The target was a Cupin 2 conserved barrel domain-containing protein from Deinococcus.

Target sequence: MSESRPDRPHPIALHRYDLAAQLARLRSEAPLREHGRDSLTLVRDADFTLLLMVLVTGQGLPEHTAPGPISVLVLDGRVAFSSQGQRLELGPHGLVTLPARVPHEVVALENSAILITIAVPVTHTDAQGLEQERRLRSGQPGGSPDLRP

Starting minibinder, 74 residues: SEEVEEIARRLREAAEEGKRSGDYEGARRALEEIAEEYEAVLLELPNGKYIMFYDNATYDVDARSGKLEYYKSR

Predicted starting complex, target first:
């Protein structure tokens, strides 16, 4: 048995998630009834975190920051997303993104399900500096999928 | 569960060390190390407080006091 970790942080495996099944599971669990919220970590690796969360009306996340850039996608229901003095109401398929460390708040206006992605920063100081440079440059041309060398 | 109890114990120990030494940044770093070890997700609130996601549950964490409690809805 090899106990050494590979030098390449490049998992080859394709992973499939059935979000409908995962939502049914979360909605049947006691934490949603007892606390008005339940969540499931779908992915946690060196590159990002993917969370599935269900919320009862009126519940959510108070104003906070994440250590990396985020996205929040509404799968069903309706939420209020507040940041930087602005408040947006998002229904199904509503999507917002936010840079690292920008304060924000989410409140469910109906029973809701949301999918949250957090880019997980590399633990090295140089990597964090590189992430700040990329953010300051904004519009990194990641939109050139077919022209990449 | 036993893992949550262990996390809670370690948080209290780190907070007590921070109080004795006056190094509250050390307690914050200890929380971040514990979260990484247990694959918990931390969201940072003001004043050394956090929301932690672990094992399909959500917790309020106060790094300065070492308190770990289930997150209560408003």
């Amino acid at each position: 048995m090899s106990e050494s970790r590979p030098d390449r942080p490049h998992p080859i495996a394709l992973h499939r998630y059935d979000l409908a099944a995962q939502l049914a599971r979360l909605r049947s669990e006691a934490p949603l009834r007892e606390h008005g919220r339940d969540s499931l970590t779908l992915v946690r690796d060196a590159d990002f975190t993917l969370l599935l969360m269900v919320l009862v009306t009126g519940q959510g996340l108070p104003e906070h920051t994440a250590p990396g850039p985020i996205s929040v996608l509404v799968l069903d229901g309706r939420v209020a997303f507040s940041s930087q003095g602005q408040r947006l109401e998002l229904g199904p398929h509503g999507l917002v993104t936010l840079p690292a460390r920008v304060p924000h708040e989410v409140v469910a206006l109906e029973n809701s399900a949301i999918l949250i992605t957090i880019a997980v920063p590399v633990t090295h100081t140089d990597a964090q500096g590189l992430e700040q440079e990329r953010r300051l440059r904004s519009g990194q041309p990641g939109g050139s999928p077919d022209l990449r060398p | 569960s036993e893992e949550v109890e262990e996390i809670a114990r370690r948080l209290r120990e780190a907070a007590e060390e921070g109080k004795r030494s006056g190094d509250y940044e050390g307690a914050r770093r200890a929380l971040e190390e514990i979260a990484e070890e247990y694959e918990a997700v931390l969201l940072e609130l003001p004043n050394g407080k956090y929301i932690m996601f672990y094992d399909n549950a959500t917790y309020d964490v106060d790094a300065r006091s070492g308190k770990l409690e289930y997150y209560k809805s408003r």

The site on the target comprised helical residues between R25 and H35, a strand surface including R37 to T41, R44, L51, M53 and I118, and a loop from L61 to P67. All structures and binding effects described here were computed, not measured. Each mutant was made from the template, meaning the best design so far, and its mutations were kept only if the prediction improved.

## Mutant 1: E39L/N56D/R74F

E39L/N56D/R74F had higher predicted affinity than the starting design and became the template. The starting binder could not be placed reliably, so there were no earlier contacts to compare. Loop residue L39 now lay against target R8 and R44, with a backbone hydrogen bond to the latter, while D56 and F74 only grazed the target. Leucine looked the likeliest contributor, although the mutations were not separated.

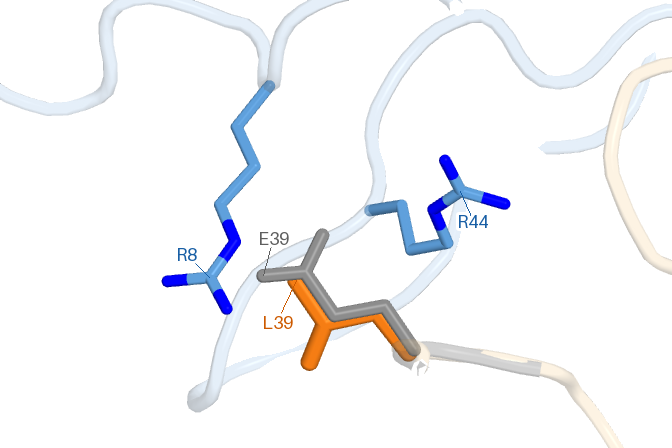
E39L near target R8 and R44, with the old binder laid onto the new pose, the old side chain gray, the new one orange and target residues blue. These views use one predicted model apiece and draw its polar contacts as dashes; a bond that most other predictions lack is treated as absent in the text.

## Mutant 2: L43Y/F53Y

Compared with the template, L43Y/F53Y showed a large loss of predicted affinity. In the binder's first two strands, L43 had rested on target H64 and A66, and F53 on target L51 and M53. The mutant had no dependable pose. Burying a hydroxyl in either patch may have been costly.

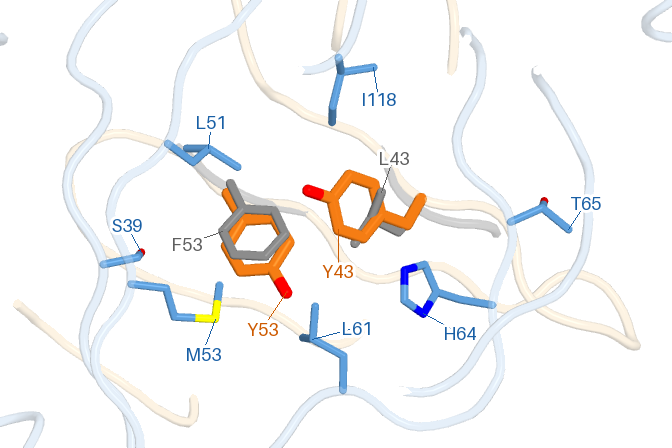
L43Y/F53Y laid onto the earlier pose, near target L51, M53 and H64.

## Mutant 3: L43F/Y54L

When L43F/Y54L was modeled, the complex was stabilized, and both mutations were carried forward. F43 retained the contacts with target H64 and A66 and also reached L61 and I118, suggesting that the ring filled a hydrophobic space more fully. In the second strand, L54 packed against target R44, which tyrosine had only brushed. The pose shifted too, and the backbone hydrogen bond to that arginine passed from binder L39 to Y38.

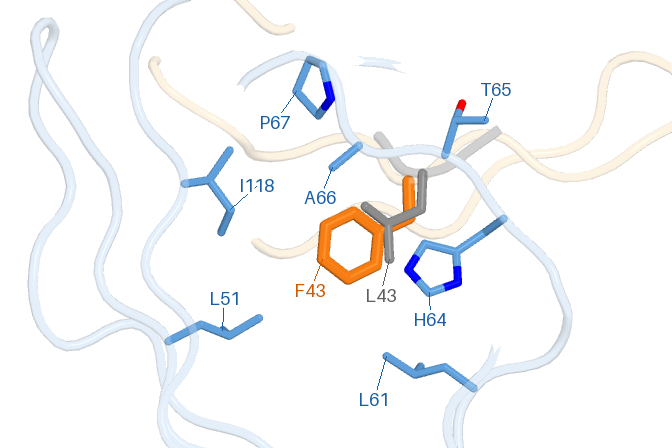
L43F among target L61, H64, A66 and I118.

## Mutant 4: L39F/Y71L

The predicted consequence of L39F/Y71L was weakened binding. In a shifted pose, F39 kept target R8 and R44 but lost P9, D45 and A46, so the larger side chain reached less of the surface. In the fourth strand, L71 kept target R37 but lost H35, perhaps for want of a flat ring to set against the histidine.

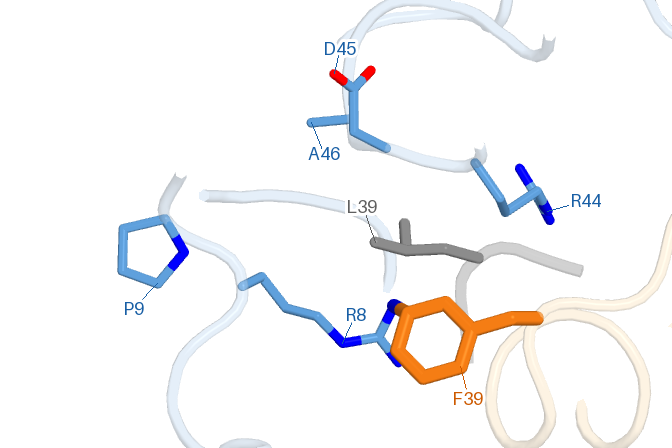
L39F beside target R8, P9, R44, D45 and A46.

## Mutant 5: E32R/Y38L/P46K

E32R/Y38L/P46K had much higher predicted affinity than the template and replaced it. In the first strand, P46 had scarcely reached target E63, whereas K46 packed against it and formed a salt bridge. In the second helix, L38 preserved the backbone bond to target R44, and position 32 had no persistent contact before or after.

Binder L45, Y71 and F74 also gained packing on target P62, P31 and R25, respectively, though binder E3 lost a salt bridge to target R44. The new charge pair was a plausible source of the gain, but its share was not isolated.

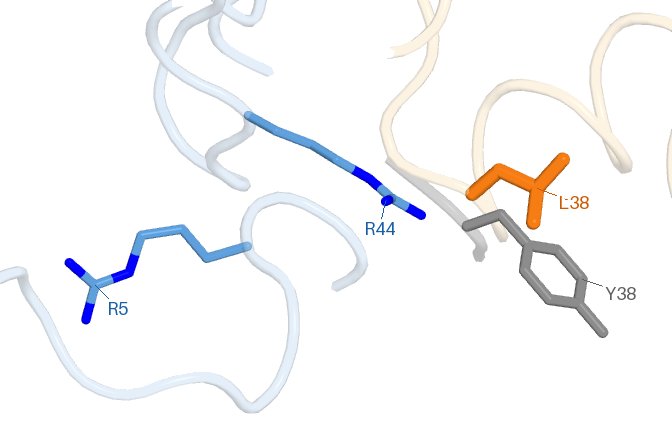
Y38L near target R5 and R44.

## Mutant 6: L45A/Y71L

Relative to the template, L45A/Y71L suffered a large drop in computed affinity. First-strand L45 had covered target P62 and H64, and alanine was presumably too short to do so. L71 gave up the tyrosine's packing on target P31 and H35. Y71L had now appeared in two poorer mutants, though never alone.

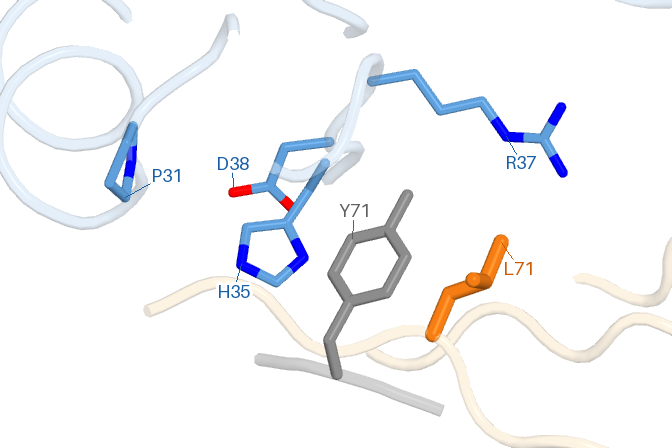
Y71L near target P31, H35 and R37.

## Mutant 7: L39S/F53H

With L39S/F53H, the modeled complex was strongly destabilized. The serine still met target R44 but no longer D45 or A46. H53 kept target L51 and hydrogen-bonded to target S39, but lost M53. The new polar bond apparently could not repay the packing surrendered at both positions.

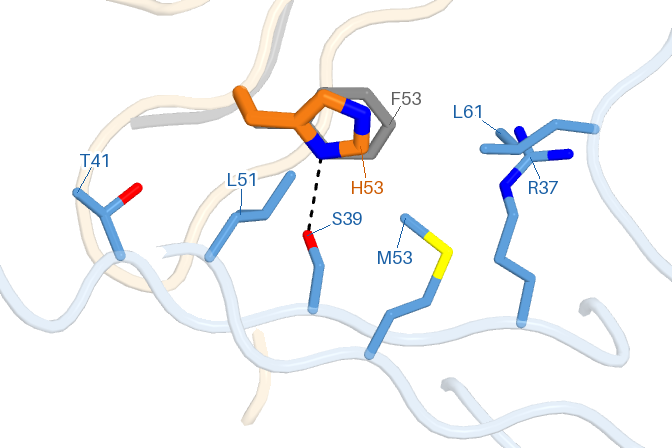
F53H beside target S39, L51 and M53.

## Mutant 8: L39K/D55Q/Y71Q

L39K/D55Q/Y71Q resulted in much weaker predicted binding. The pose moved, and K39 only skimmed target R44 and D45, possibly disfavored by the arginine's like charge. Binder loop residue D55 had formed a salt bridge with that arginine; glutamine offered a neutral hydrogen bond instead, while retaining backbone pairing with target T41. Q71 exchanged packing on target P31 and H35 for hydrogen bonds to H35 and R37.

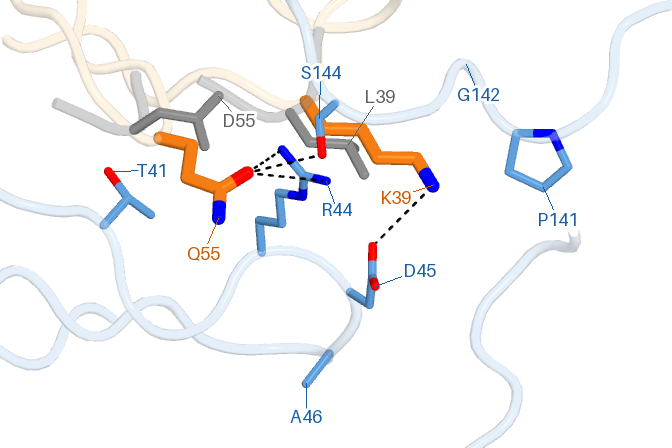
D55Q and L39K near target T41, R44 and D45.

## Mutant 9: E44R/D56E/F74L

For E44R/D56E/F74L, predicted affinity was far below the template's. Binder position 44 kept its main-chain hydrogen bond with target T65, and loop residue E56 gained a salt bridge to target R25. However, the terminal F74 had lain across target R25, L26 and E29, and leucine found no lasting contact. That loss, together with a shifted pose, may have outweighed the new bridge.

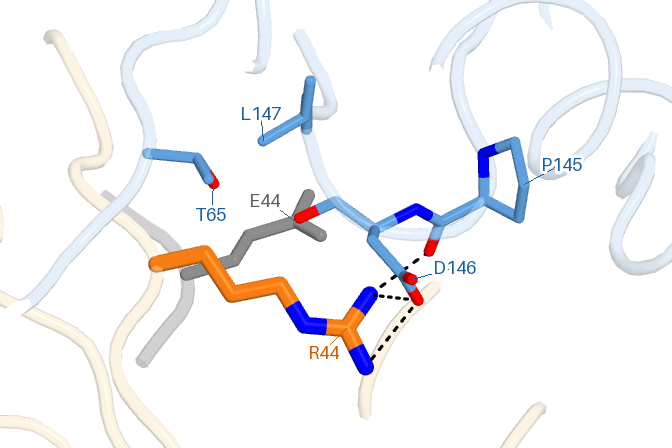
E44R near target T65 and P145 to L147, with the old binder laid onto the new pose.

## Mutant 10: L42E/F43H/F74Y

Against the template, the binder carrying L42E/F43H/F74Y showed a severe loss of predicted affinity. It could not be positioned with confidence. L42 had been marginal to the interface, whereas F43 had packed on target L61, H64 and A66, and F74 around target L26. All three mutations added polarity, and which mattered most was unclear.

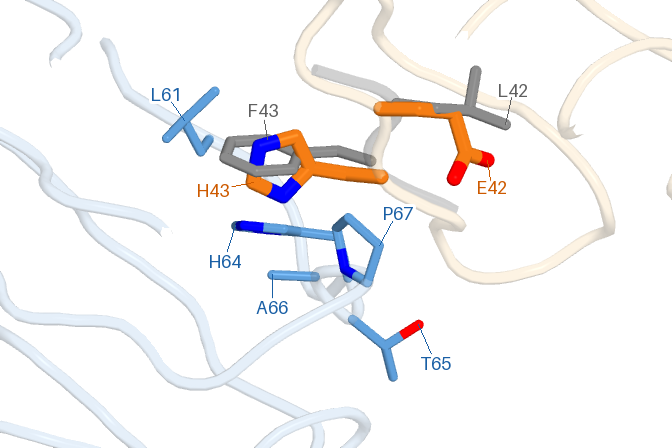
F43H and L42E laid onto the earlier pose, near target L61 and H64 to P67.

## Mutant 11: F43G/L54N/F74V

Modeling F43G/L54N/F74V gave a greatly destabilized complex. Again no reliable pose emerged. Glycine removed the ring facing the target loop, asparagine replaced the leucine against target R44, and valine shortened the reach toward target L26. Nonpolar packing was probably stripped from several patches at once.

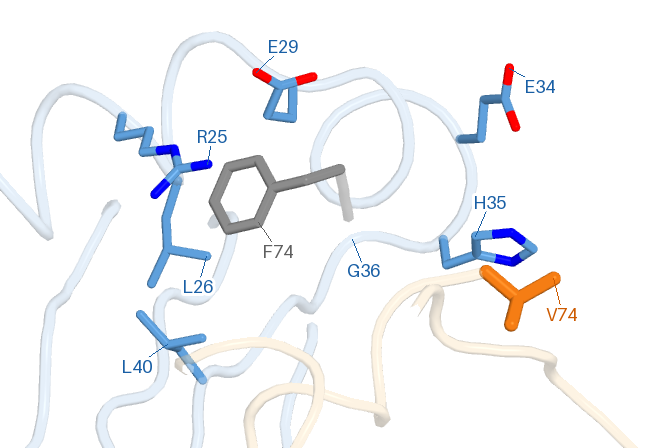
F74V laid onto the earlier pose, near target R25, L26 and E29.

## Mutant 12: L38Q/S73R/F74E

The computed effect of L38Q/S73R/F74E was greatly weakened binding. Q38 preserved the backbone bond to target R44. In the binder's tail, R73 traded serine's hydrogen bond to target D38 for a salt bridge with E29, but also approached the positively charged target R25. E74 held none of the ring's contacts, again suggesting that a charge pair was a poor substitute for packing here.

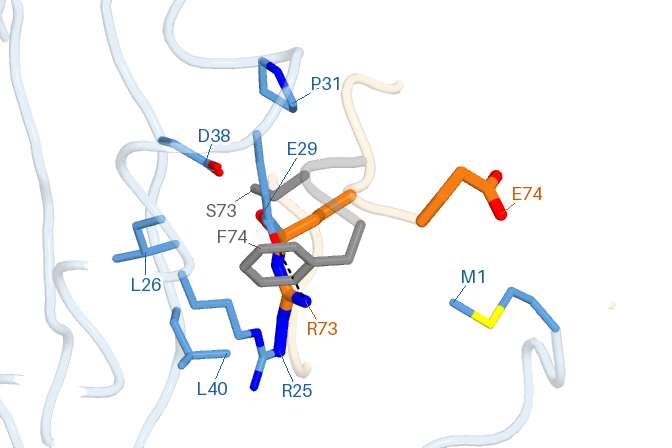
S73R and F74E near target R25, L26, E29 and D38.

## Mutant 13: L45F/D55S/F74L

L45F/D55S/F74L had far lower modeled affinity than the template. F45 added target L61 to its contacts with P62 and H64. Meanwhile, S55 lost both the hydrogen bonding to target T41 and the salt bridge to R44, and L74 only brushed target R25 and E29. Those losses seemed the likelier cause, leaving the value of L45F unresolved.

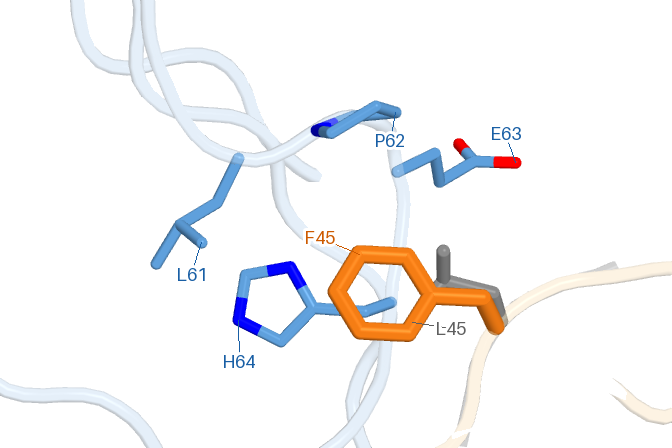
L45F beside target L61 to H64.

## Mutant 14: L39E/L54F/K72N

In comparison with the template, L39E/L54F/K72N lost a great deal of predicted affinity. The pose shifted, and E39 engaged target R44 but left D45 and A46, perhaps repelled by the aspartate. F54 still packed against the same arginine, and position 72 remained at the fringe of target P31. These modest contact changes did not fully explain the drop.

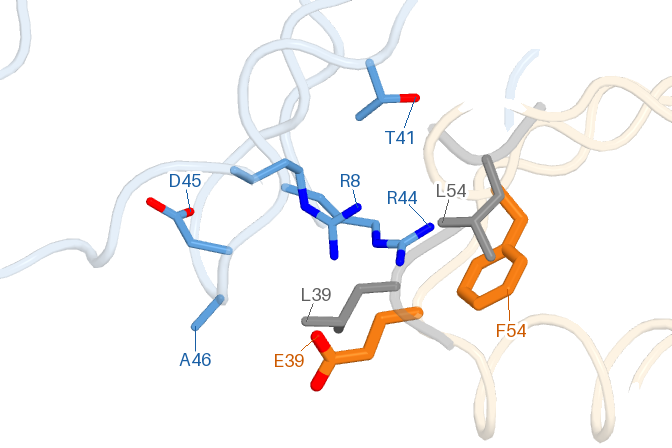
L39E and L54F near target R44, D45 and A46.

## Mutant 15: L39H/K46N/D55E

When L39H/K46N/D55E was modeled, the complex became much less stable. H39 made a backbone bond to target R44 but lacked leucine's packing, and neutral N46 lost the salt bridge to target E63. E55 kept its charge yet lost the bonds to target T41 and R44, hinting that aspartate's shorter length mattered.

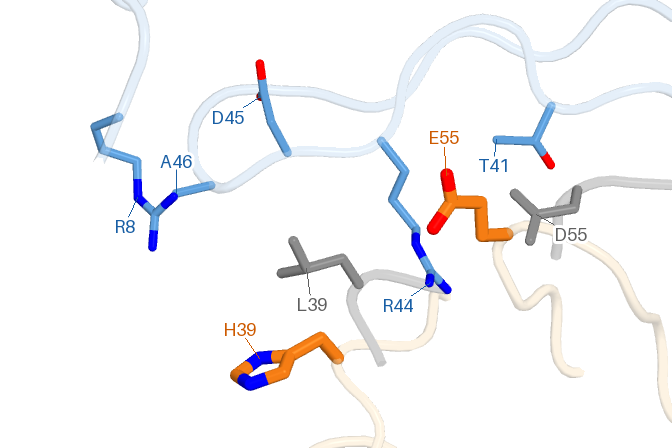
D55E and L39H near target T41, R44 and D45.

## Mutant 16: L39M/F43H/I51Y

The predicted consequence of L39M/F43H/I51Y was sharply weakened binding. There was no trustworthy pose to inspect. L39 had packed along target R44 to A46 and F43 against the target loop, while second-strand I51 had only grazed target R37 and L61. Both mutants containing F43H lacked a reliable pose, which cast suspicion on the polar ring without isolating it.

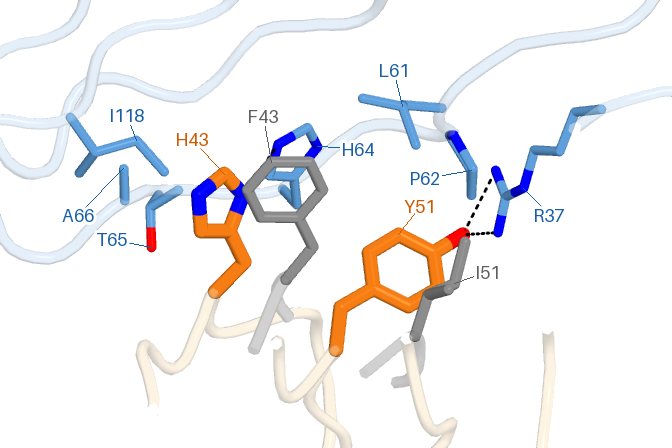
F43H and I51Y laid onto the earlier pose, near target R37, L61, H64 and A66.

## What the target wants from a binder

The best design was mutant 5, which carried E32R/Y38L/E39L/L43F/P46K/Y54L/N56D/R74F relative to the start. Its interface was modeled with confidence, and its predicted binding was far better than the starting design's.

Final sequence: SEEVEEIARRLREAAEEGKRSGDYEGARRALREIAEELLAVLFELKNGKYIMFLDDATYDVDARSGKLEYYKSF

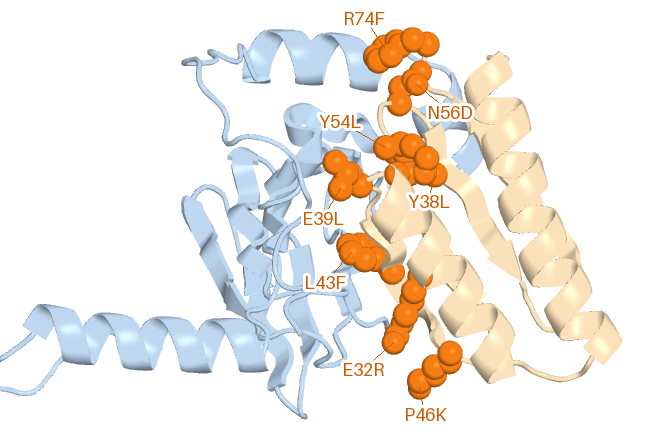
The final complex, with the target pale blue, the binder pale orange and side chains differing from the start as orange spheres.

The predictions favored a hydrophobic center on the binder's strands: V41 against target T49 and I118, F43 against L61, H64 and A66, L45 against P62 and H64, and F53 against L51 and M53. Around it, they favored leucines at binder positions 39 and 54 beside target R44, and aromatic rings at 71 and 74 on the target's helical residues.

The favored polar anchors were a lysine at binder position 46 facing target E63, and an aspartate at 55 bonding to target T41 and R44. Binder L38 and E44 added backbone bonds to target R44 and T65, respectively, and both bonds survived side-chain changes at those positions. Binder S73 hydrogen-bonded to target D38, and binder D60, never mutated, paired with target R37.

The predictions argued against polar or charged replacements at binder positions 39, 43, 53 and 74, and against trimming the side chains at 45, 71 and 74, although these preferences were all inferred from combined mutations. New hydrogen bonds and salt bridges repeatedly failed to rescue mutants that had lost this packing.